# Editing a nanobody against a bacterial deaminase

The target was bacterial diaminohydroxyphosphoribosylaminopyrimidine deaminase.

Target sequence: MSHEAFMLLALAVSEQALPDCLPNPPVGCVIVRDGKVIATGYTHAPGLHHAEMDALSKVSGSLEDCDMYVTLEPCSFTGRTPSCARALVKRNIGRLFVSVIDPHPRNQGKGIDIVRKDVPRVEIGLCASEVSTFLTPYPG

Starting nanobody, numbered sequentially rather than by an antibody scheme: EVQLVESGGGLVQPGRSLTLSCAASGFTVRDYIMGWYRQAPGKQRELVAAIADESIIYADSVKGRFTISRDNAKNSIYLQMNSLRPEDTALYYCAARDRKTLRKYWGQGTQVTVSS

Predicted starting complex, target first:
């Protein structure tokens, strides 16, 4: 199964975030092991889980043999809990595929900076045109 | 020419089951990302389930109750809906996304109504 197919499944998952995620953008995420989706996550209402944390909460242990596909850049900012970018590093995600960089000033590439230090492979831009089109009405 | 034709909708009591079918033509379902969506009155269309290759995803609201399947020989997908609830009432759509062009196609929909 191609990387594009997994990203398009993550995009389909992100549709579940609407409308409750607003004003936050609708983000979707899938975790893959051995070519199979083992967890999904999407952006919940403000104050609740982001897509990545939602997916991570459904799997335990090290994810070094896993790929994550996420439609928007993981958050870099920390509140009462670690940022999504730091959580991915802590869980040892093996490969990360990000479609669109978050244009919001709080993030804007900072999430990528965090994950690139410790995640073995980070790819950006997968399915970016289709994901960007979906996200256009939801600037954040 | 891509065509998707849903069938199997109807009126059922809560707790009962239905099977929806989607017959595809103009493409091979194996090569596409196939899915079921639903739209309740006054709400946005939402994902129910999707299948690509050996991977399946479900909306949280239906996980454990609904099962998507694909029959490549009949060029069809199905949605087995168990333990139906009034909130499952909606117009159910089959959808197909071409992995190469990314274009998405929709069926006309089949109505499912769950009421006592």

Every structure and binding change below comes from a computer prediction, not a measurement.

## Round 1: A59H/R97H

With A59H/R97H installed, the nanobody was predicted to bind worse than the starting design, which remained the reference. In CDR3, R97 had packed against target L8 and formed a salt bridge with target E130. Histidine kept the packing but offered E130 only a hydrogen bond. In CDR2, H59 sat more snugly against target Q16 than alanine had. Losing the charge pair may have outweighed that gain.

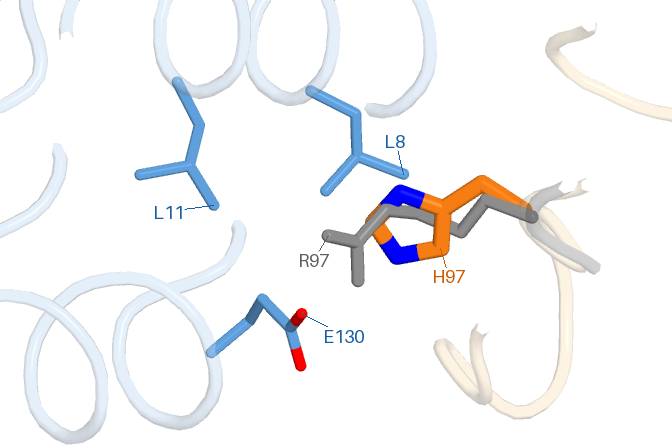
R97H near target L8, L11 and E130, with the old side chain gray, the new one orange and target residues blue. Dashes in these pictures mark polar contacts in a single prediction; a bond that most other predictions lack is treated as absent in the text.

## Round 2: A50T/S55E

The modelled effect of A50T/S55E on binding was roughly neutral, so the reference stayed. Both CDR2 edits added contact: T50 settled against target L9, while E55 kept serine's contact with target M1, reached K36 and hydrogen-bonded to the backbone of V37. However, binder A52 left target L9, and binder D60 lost its salt bridge to target K58. Gains and losses may have cancelled.

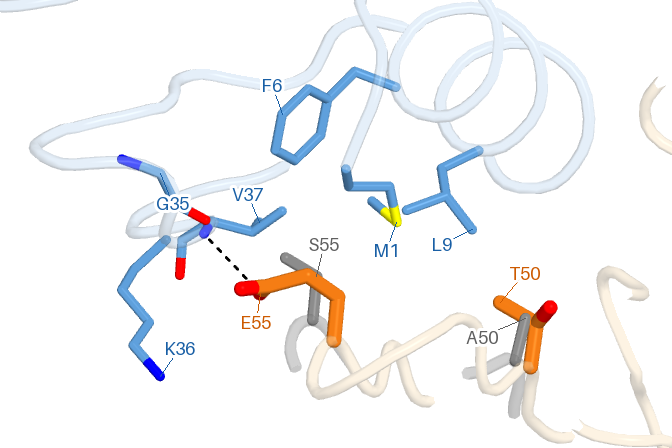
S55E and A50T with target M1, F6, L9, K36 and V37.

## Round 3: I57Y

For the I57Y variant, predicted binding deteriorated, and the edit was dropped. This CDR2 isoleucine had rested on target L9, in a helix, and T40, in a strand. Tyrosine kept T40 but traded L9 for V13. A large ring may suit this junction less well than a compact aliphatic side chain.

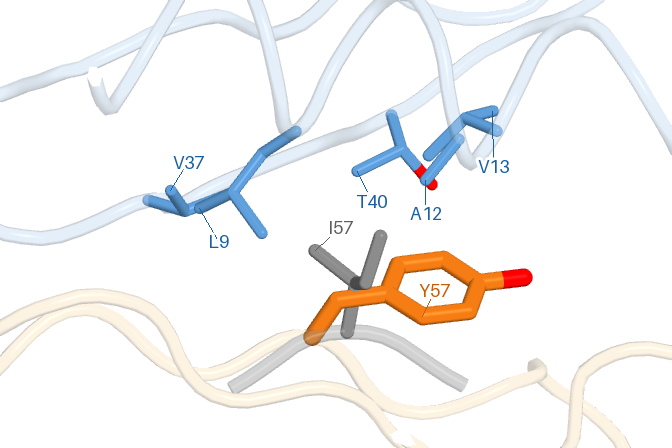
I57Y among target L9, A12, V13, V37 and T40.

## Round 4: I33W/I57Y

The computed change for I33W/I57Y was a decrease in binding, leaving the reference in place. In CDR1, I33 had touched only target L8, whereas tryptophan spread across A5, L8, L9 and A12. Y57 retained target L9 and T40 this time, but binder A52 came off L9 and binder D60 lost its salt bridge. Covering more of the helix did not rescue a design carrying Y57.

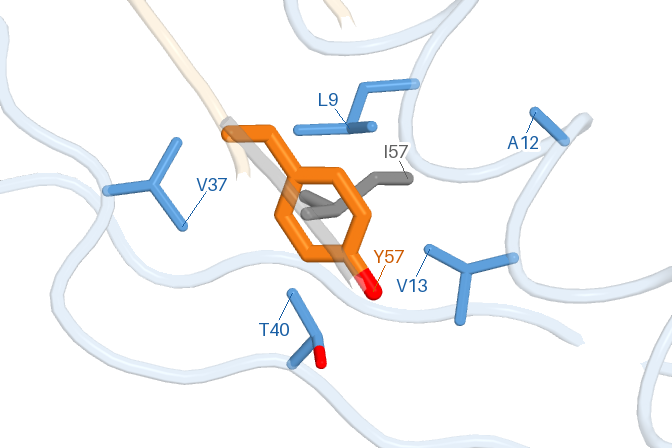
The I57Y half of the pair, beside target L9, A12, V13, V37 and T40.

## Round 5: T101G

When T101G was introduced, the predicted complex was tighter, and this variant became the reference. The CDR3 threonine had made no lasting contact, and glycine only grazed target E130. The gains lay elsewhere: binder Q44 met target P19, binder A52 met target A5, and the backbone of binder L47 hydrogen-bonded to target Q16. Binder R97 now paired with target E15 instead of E130. Glycine allows backbone shapes that threonine resists, which may have let the nanobody seat itself better.

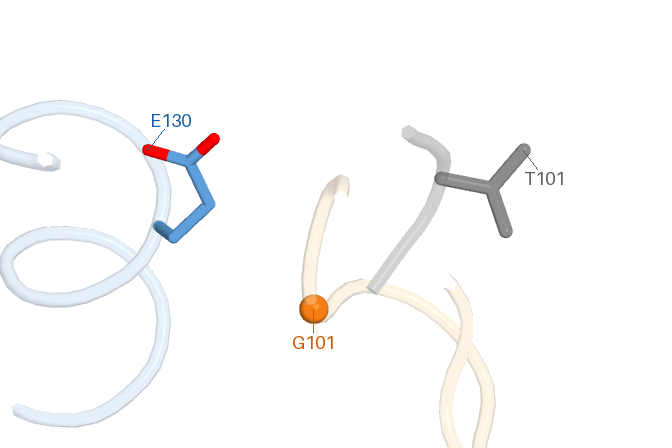
T101G near target E130, with the old binder laid onto the new pose.

## Round 6: I56R

I56R made an inferior binder in the prediction and was set aside. In CDR2, I56 had brushed target L9 and V37. Arginine found no stable partner, and binder A52 lost its contact with target A5. A charged group probably had little to gain beside these hydrophobic residues.

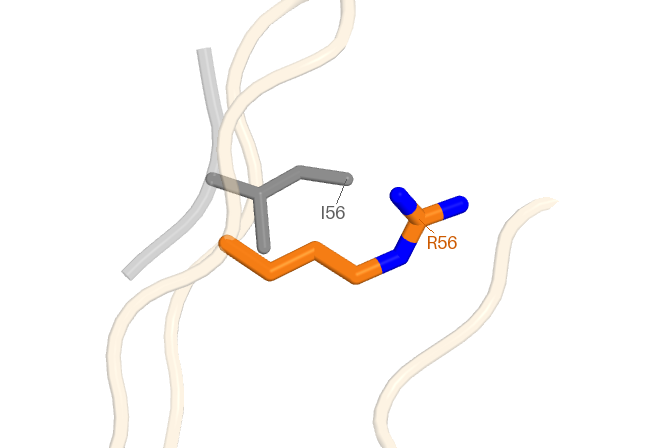
I56R, with no target residue close enough to be drawn.

## Round 7: I51L/R97E

The predicted effect of I51L/R97E was severely detrimental, and the reference held. I51 in CDR2 had only skimmed target L9, while binder R97 had formed a salt bridge with target E15. The variant could not be placed reliably on the target, so its contacts are unknown. Repulsion between the two glutamates is a plausible cause, although I51L may have contributed.

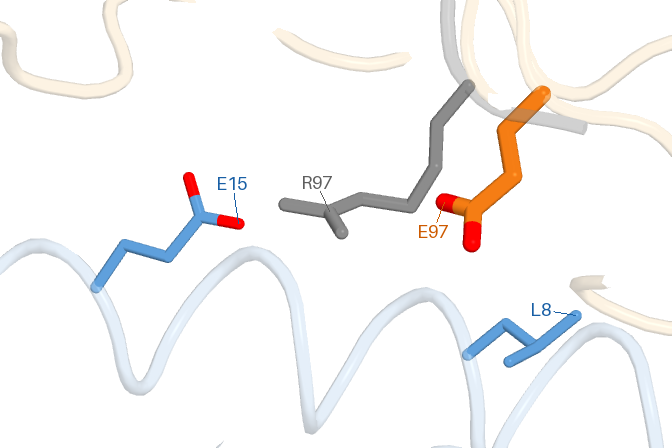
R97E with target L8 and E15.

## Round 8: A50L/D53Y

For the A50L/D53Y variant, modelled binding deteriorated sharply, and neither CDR2 edit was kept. Binder D53 had hydrogen-bonded to target S2 and packed against A5, whereas tyrosine lay against target M1 instead. Binder L50, despite its bulk, made only glancing contact with target L9 and A12, and the L47 backbone bond to target Q16 disappeared. Aspartate often suits the start of a helix, which may explain part of the loss.

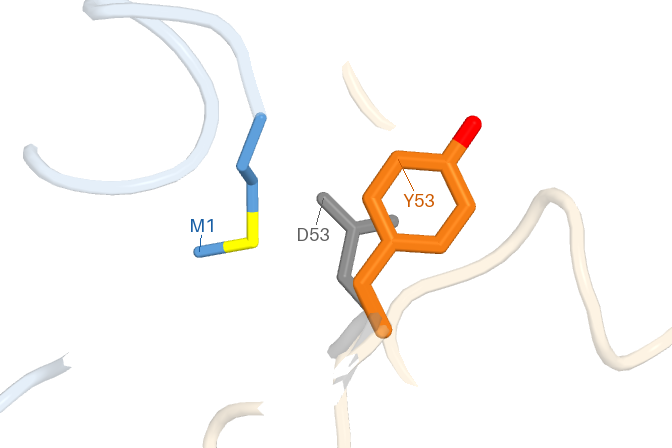
D53Y beside target M1, with the old binder laid onto the new pose.

## Round 9: R97H/R99Y

R97H/R99Y brought a large decrease in computed binding and was discarded. In CDR3, H97 gave up arginine's salt bridge to target E15 for packing on L8 and a hydrogen bond to E130. Position 99 moved from target L8 to M1 and A5. The whole nanobody shifted, losing framework contacts with target V13, Q16 and P19. The charge pair may have helped hold the earlier orientation.

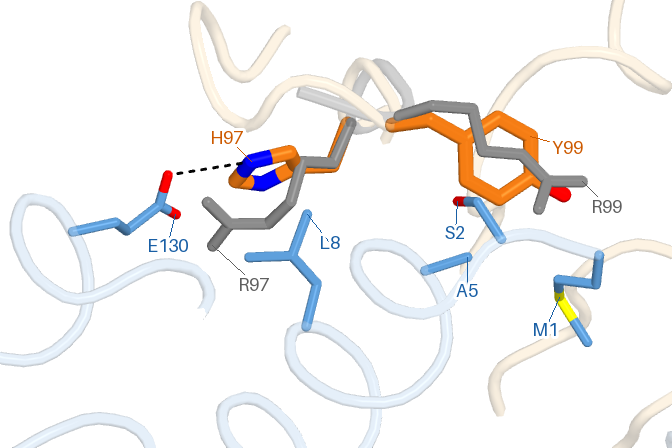
R99Y and R97H with target M1, S2, A5, L8 and E130, the old binder laid onto the new pose.

## Round 10: S55T/K104F

When S55T/K104F was introduced, the predicted complex was far weaker, so the reference stood. S55 in CDR2 had rested against target F6, and K104 in CDR3 had formed a salt bridge with target E15. No trustworthy arrangement emerged for the variant. Phenylalanine cannot replace lysine's charge, making it the likelier culprit, but this round did not separate the edits.

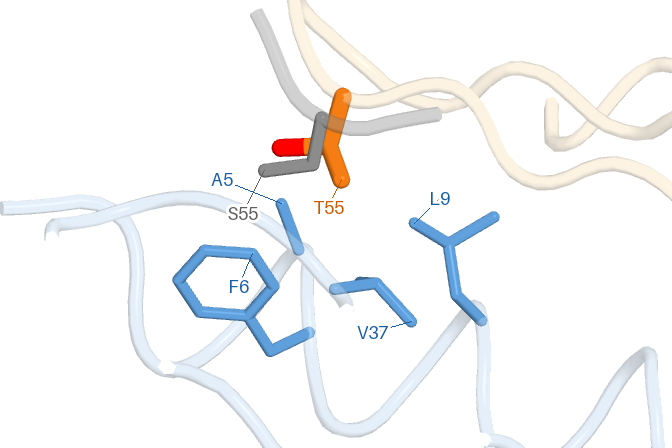
S55T with target A5, F6, L9 and V37.

## Round 11: I33Q/Y58G

With I33Q/Y58G installed, the nanobody was expected to be a much poorer binder, and the pair was dropped. Q33 in CDR1 still packed against target L8 and added a hydrogen bond to its backbone. G58 in CDR2 lost tyrosine's light touch on target T40. Framework contacts with target V13, Q16 and P19 also went, though others formed. The small local changes do not readily explain so large a fall.

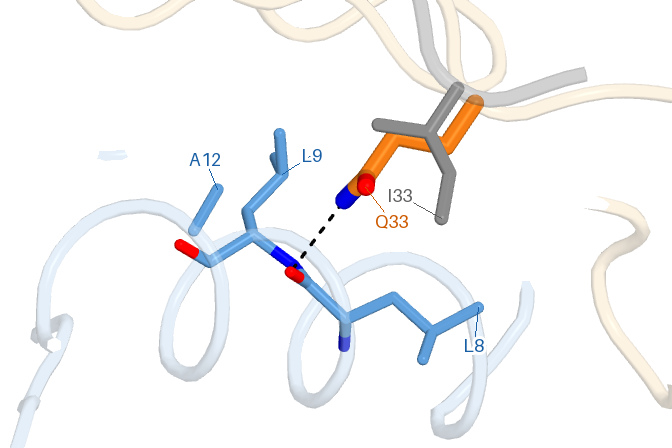
I33Q beside target L8, L9 and A12.

## Round 12: I57L/R99Y

The effect of I57L/R99Y on modelled binding was strongly unfavorable, and the reference was unchanged. Binder I57 had spanned target L9, V37 and T40. Leucine touched only the helix residues L9 and V13, letting go of the strand. In CDR3, Y99 scarcely reached target L8, where arginine had packed. Leucine and isoleucine are the same size, so any share of the loss from position 57 probably reflects shape.

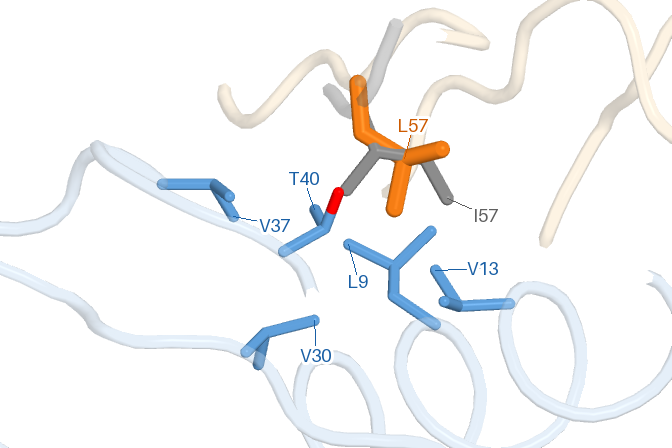
I57L among target L9, V13, V30, V37 and T40.

## Round 13: Y58T/L102Y

For the Y58T/L102Y variant, predicted binding declined, and neither edit was retained. In CDR3, Y102 kept leucine's contact with target T133 and added S129, while T58 in CDR2 lost a faint contact with target T40. The framework gave up its packing on target V13 and K58 and its hydrogen bond to Q16. Both variants lacking binder Y58 disturbed framework contacts, hinting at a supporting role for that ring.

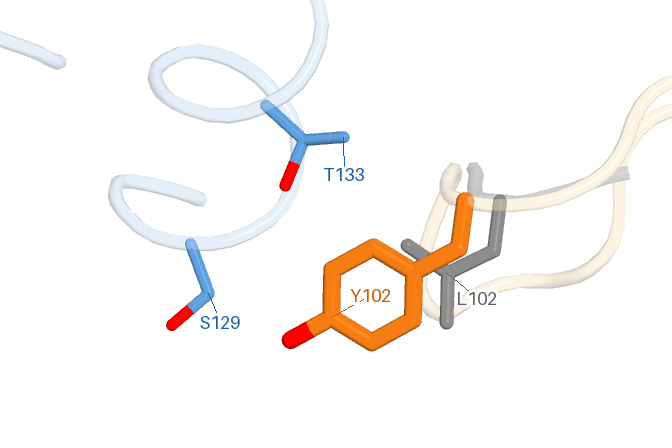
L102Y with target S129 and T133.

## Round 14: I56M/D98N

The computed change for I56M/D98N was an increase in binding, and the pair joined T101G in the reference. M56 in CDR2 just brushed target V37, where isoleucine had also brushed L9. Position 98 in CDR3 had no persistent contact before or after. Some framework packing on target V13 and K58 was even lost, so the contacts do not explain the gain.

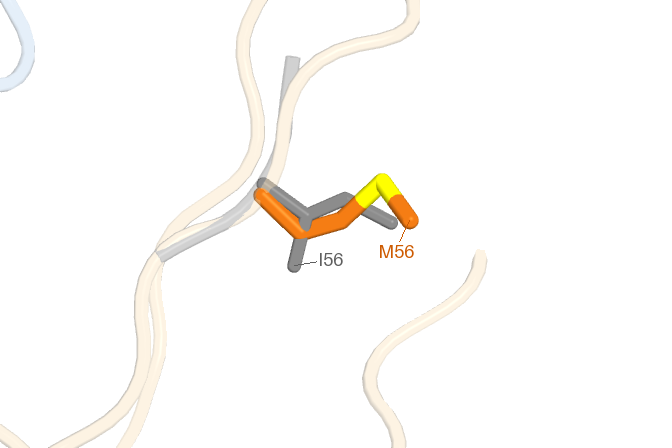
I56M, with no target residue near enough to be shown.

## Round 15: K104L

When K104L was introduced, the modelled complex was much weaker, and lysine stayed. The CDR3 salt bridge to target E15 gave way to a marginal contact, and binder A52 slipped off target A5. This single edit isolated what round 10 had suggested: position 104 matters, most likely because its positive charge complements the glutamate.

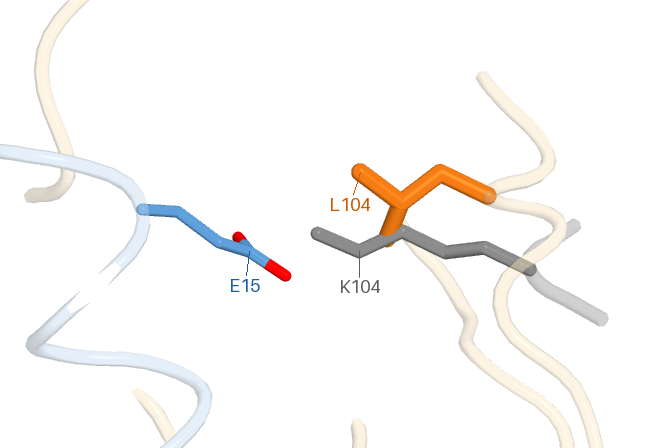
K104L beside target E15.

## Round 16: A50M/G101T

With A50M/G101T installed, the design was predicted to be a far inferior binder and was not kept. M50 in CDR2 pressed against target L9 and A12, where alanine had only grazed L9, while the restored T101 in CDR3 had no steady partner. Binder R97 paired with target E130 again, and the Q16 hydrogen bond and A5 packing gained on the target in round 5 vanished. This resembled a reversal of that round, though methionine's bulk may have added to the damage.

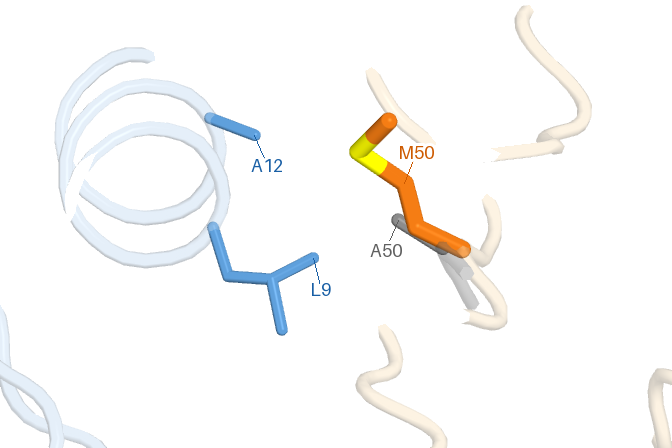
A50M with target L9 and A12.

## Round 17: S55G/I57V

The predicted effect of S55G/I57V was favorable, and both CDR2 edits entered the reference. G55 exchanged serine's packing on target F6 for light contact with M1, F6 and L9. Binder V57 kept target L9, V37 and T40 and added V13. Binder D60 regained its packing on target K58, although the L47 backbone bond to target Q16 was lost. Smaller residues may have let the loop nestle closer, but neither edit was tried alone.

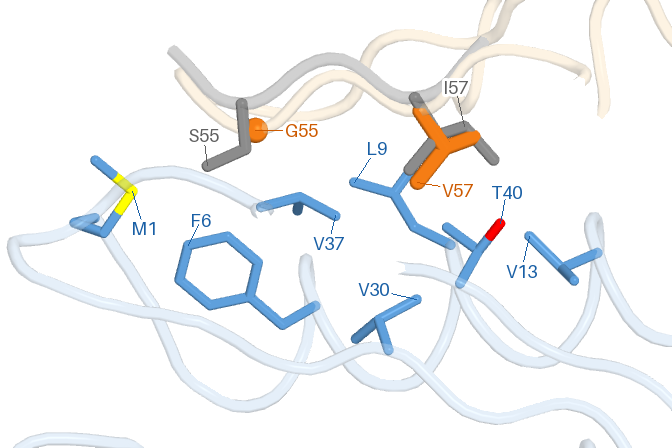
I57V and S55G with target M1, F6, L9, V13, V37 and T40.

## The resulting design

The best design came from round 17 and carried S55G/I56M/I57V/D98N/T101G. It was predicted to bind far better than the starting nanobody, with a confidently modelled interface.

Final sequence: EVQLVESGGGLVQPGRSLTLSCAASGFTVRDYIMGWYRQAPGKQRELVAAIADEGMVYADSVKGRFTISRDNAKNSIYLQMNSLRPEDTALYYCAARNRKGLRKYWGQGTQVTVSS

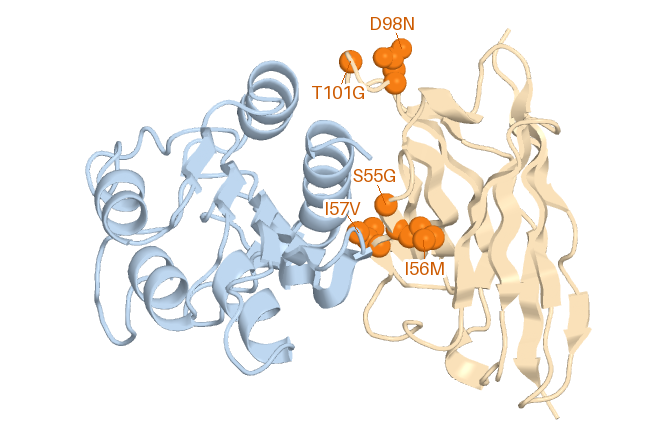
The whole final complex, with the target pale blue, the binder pale orange and side chains that differ from the start as orange spheres.

## What this target wants from a binder

The predictions favor positive charge facing target E15. Binder R97 and K104 both formed salt bridges there, supported by a hydrogen bond from framework Y37. Every variant replacing either charged residue fared worse, with the cleanest evidence at 104.

They also favor compact hydrophobic side chains along the target's first helix, with binder I33 on target L8 and binder A52 on target A5 and L9. Position 57 seems to need valine or isoleucine, which branch close to the backbone and bridged the helix and the neighboring strand. Around this core, binder D53 hydrogen-bonded to target S2, binder D60 paired with target K58, and binder L102 covered target T133 and F134. Glycine was preferred to threonine at 101, despite hardly touching the target.

The edits to avoid, by these predictions, are hydrophobic replacements at 104, arginine at 56 and tyrosine at 57. Paired edits also caution against bulk at 50 and against replacing binder D53, Y58 or R99. Larger side chains often added contacts without improving predicted binding, so fit and charge appear to matter more here than coverage.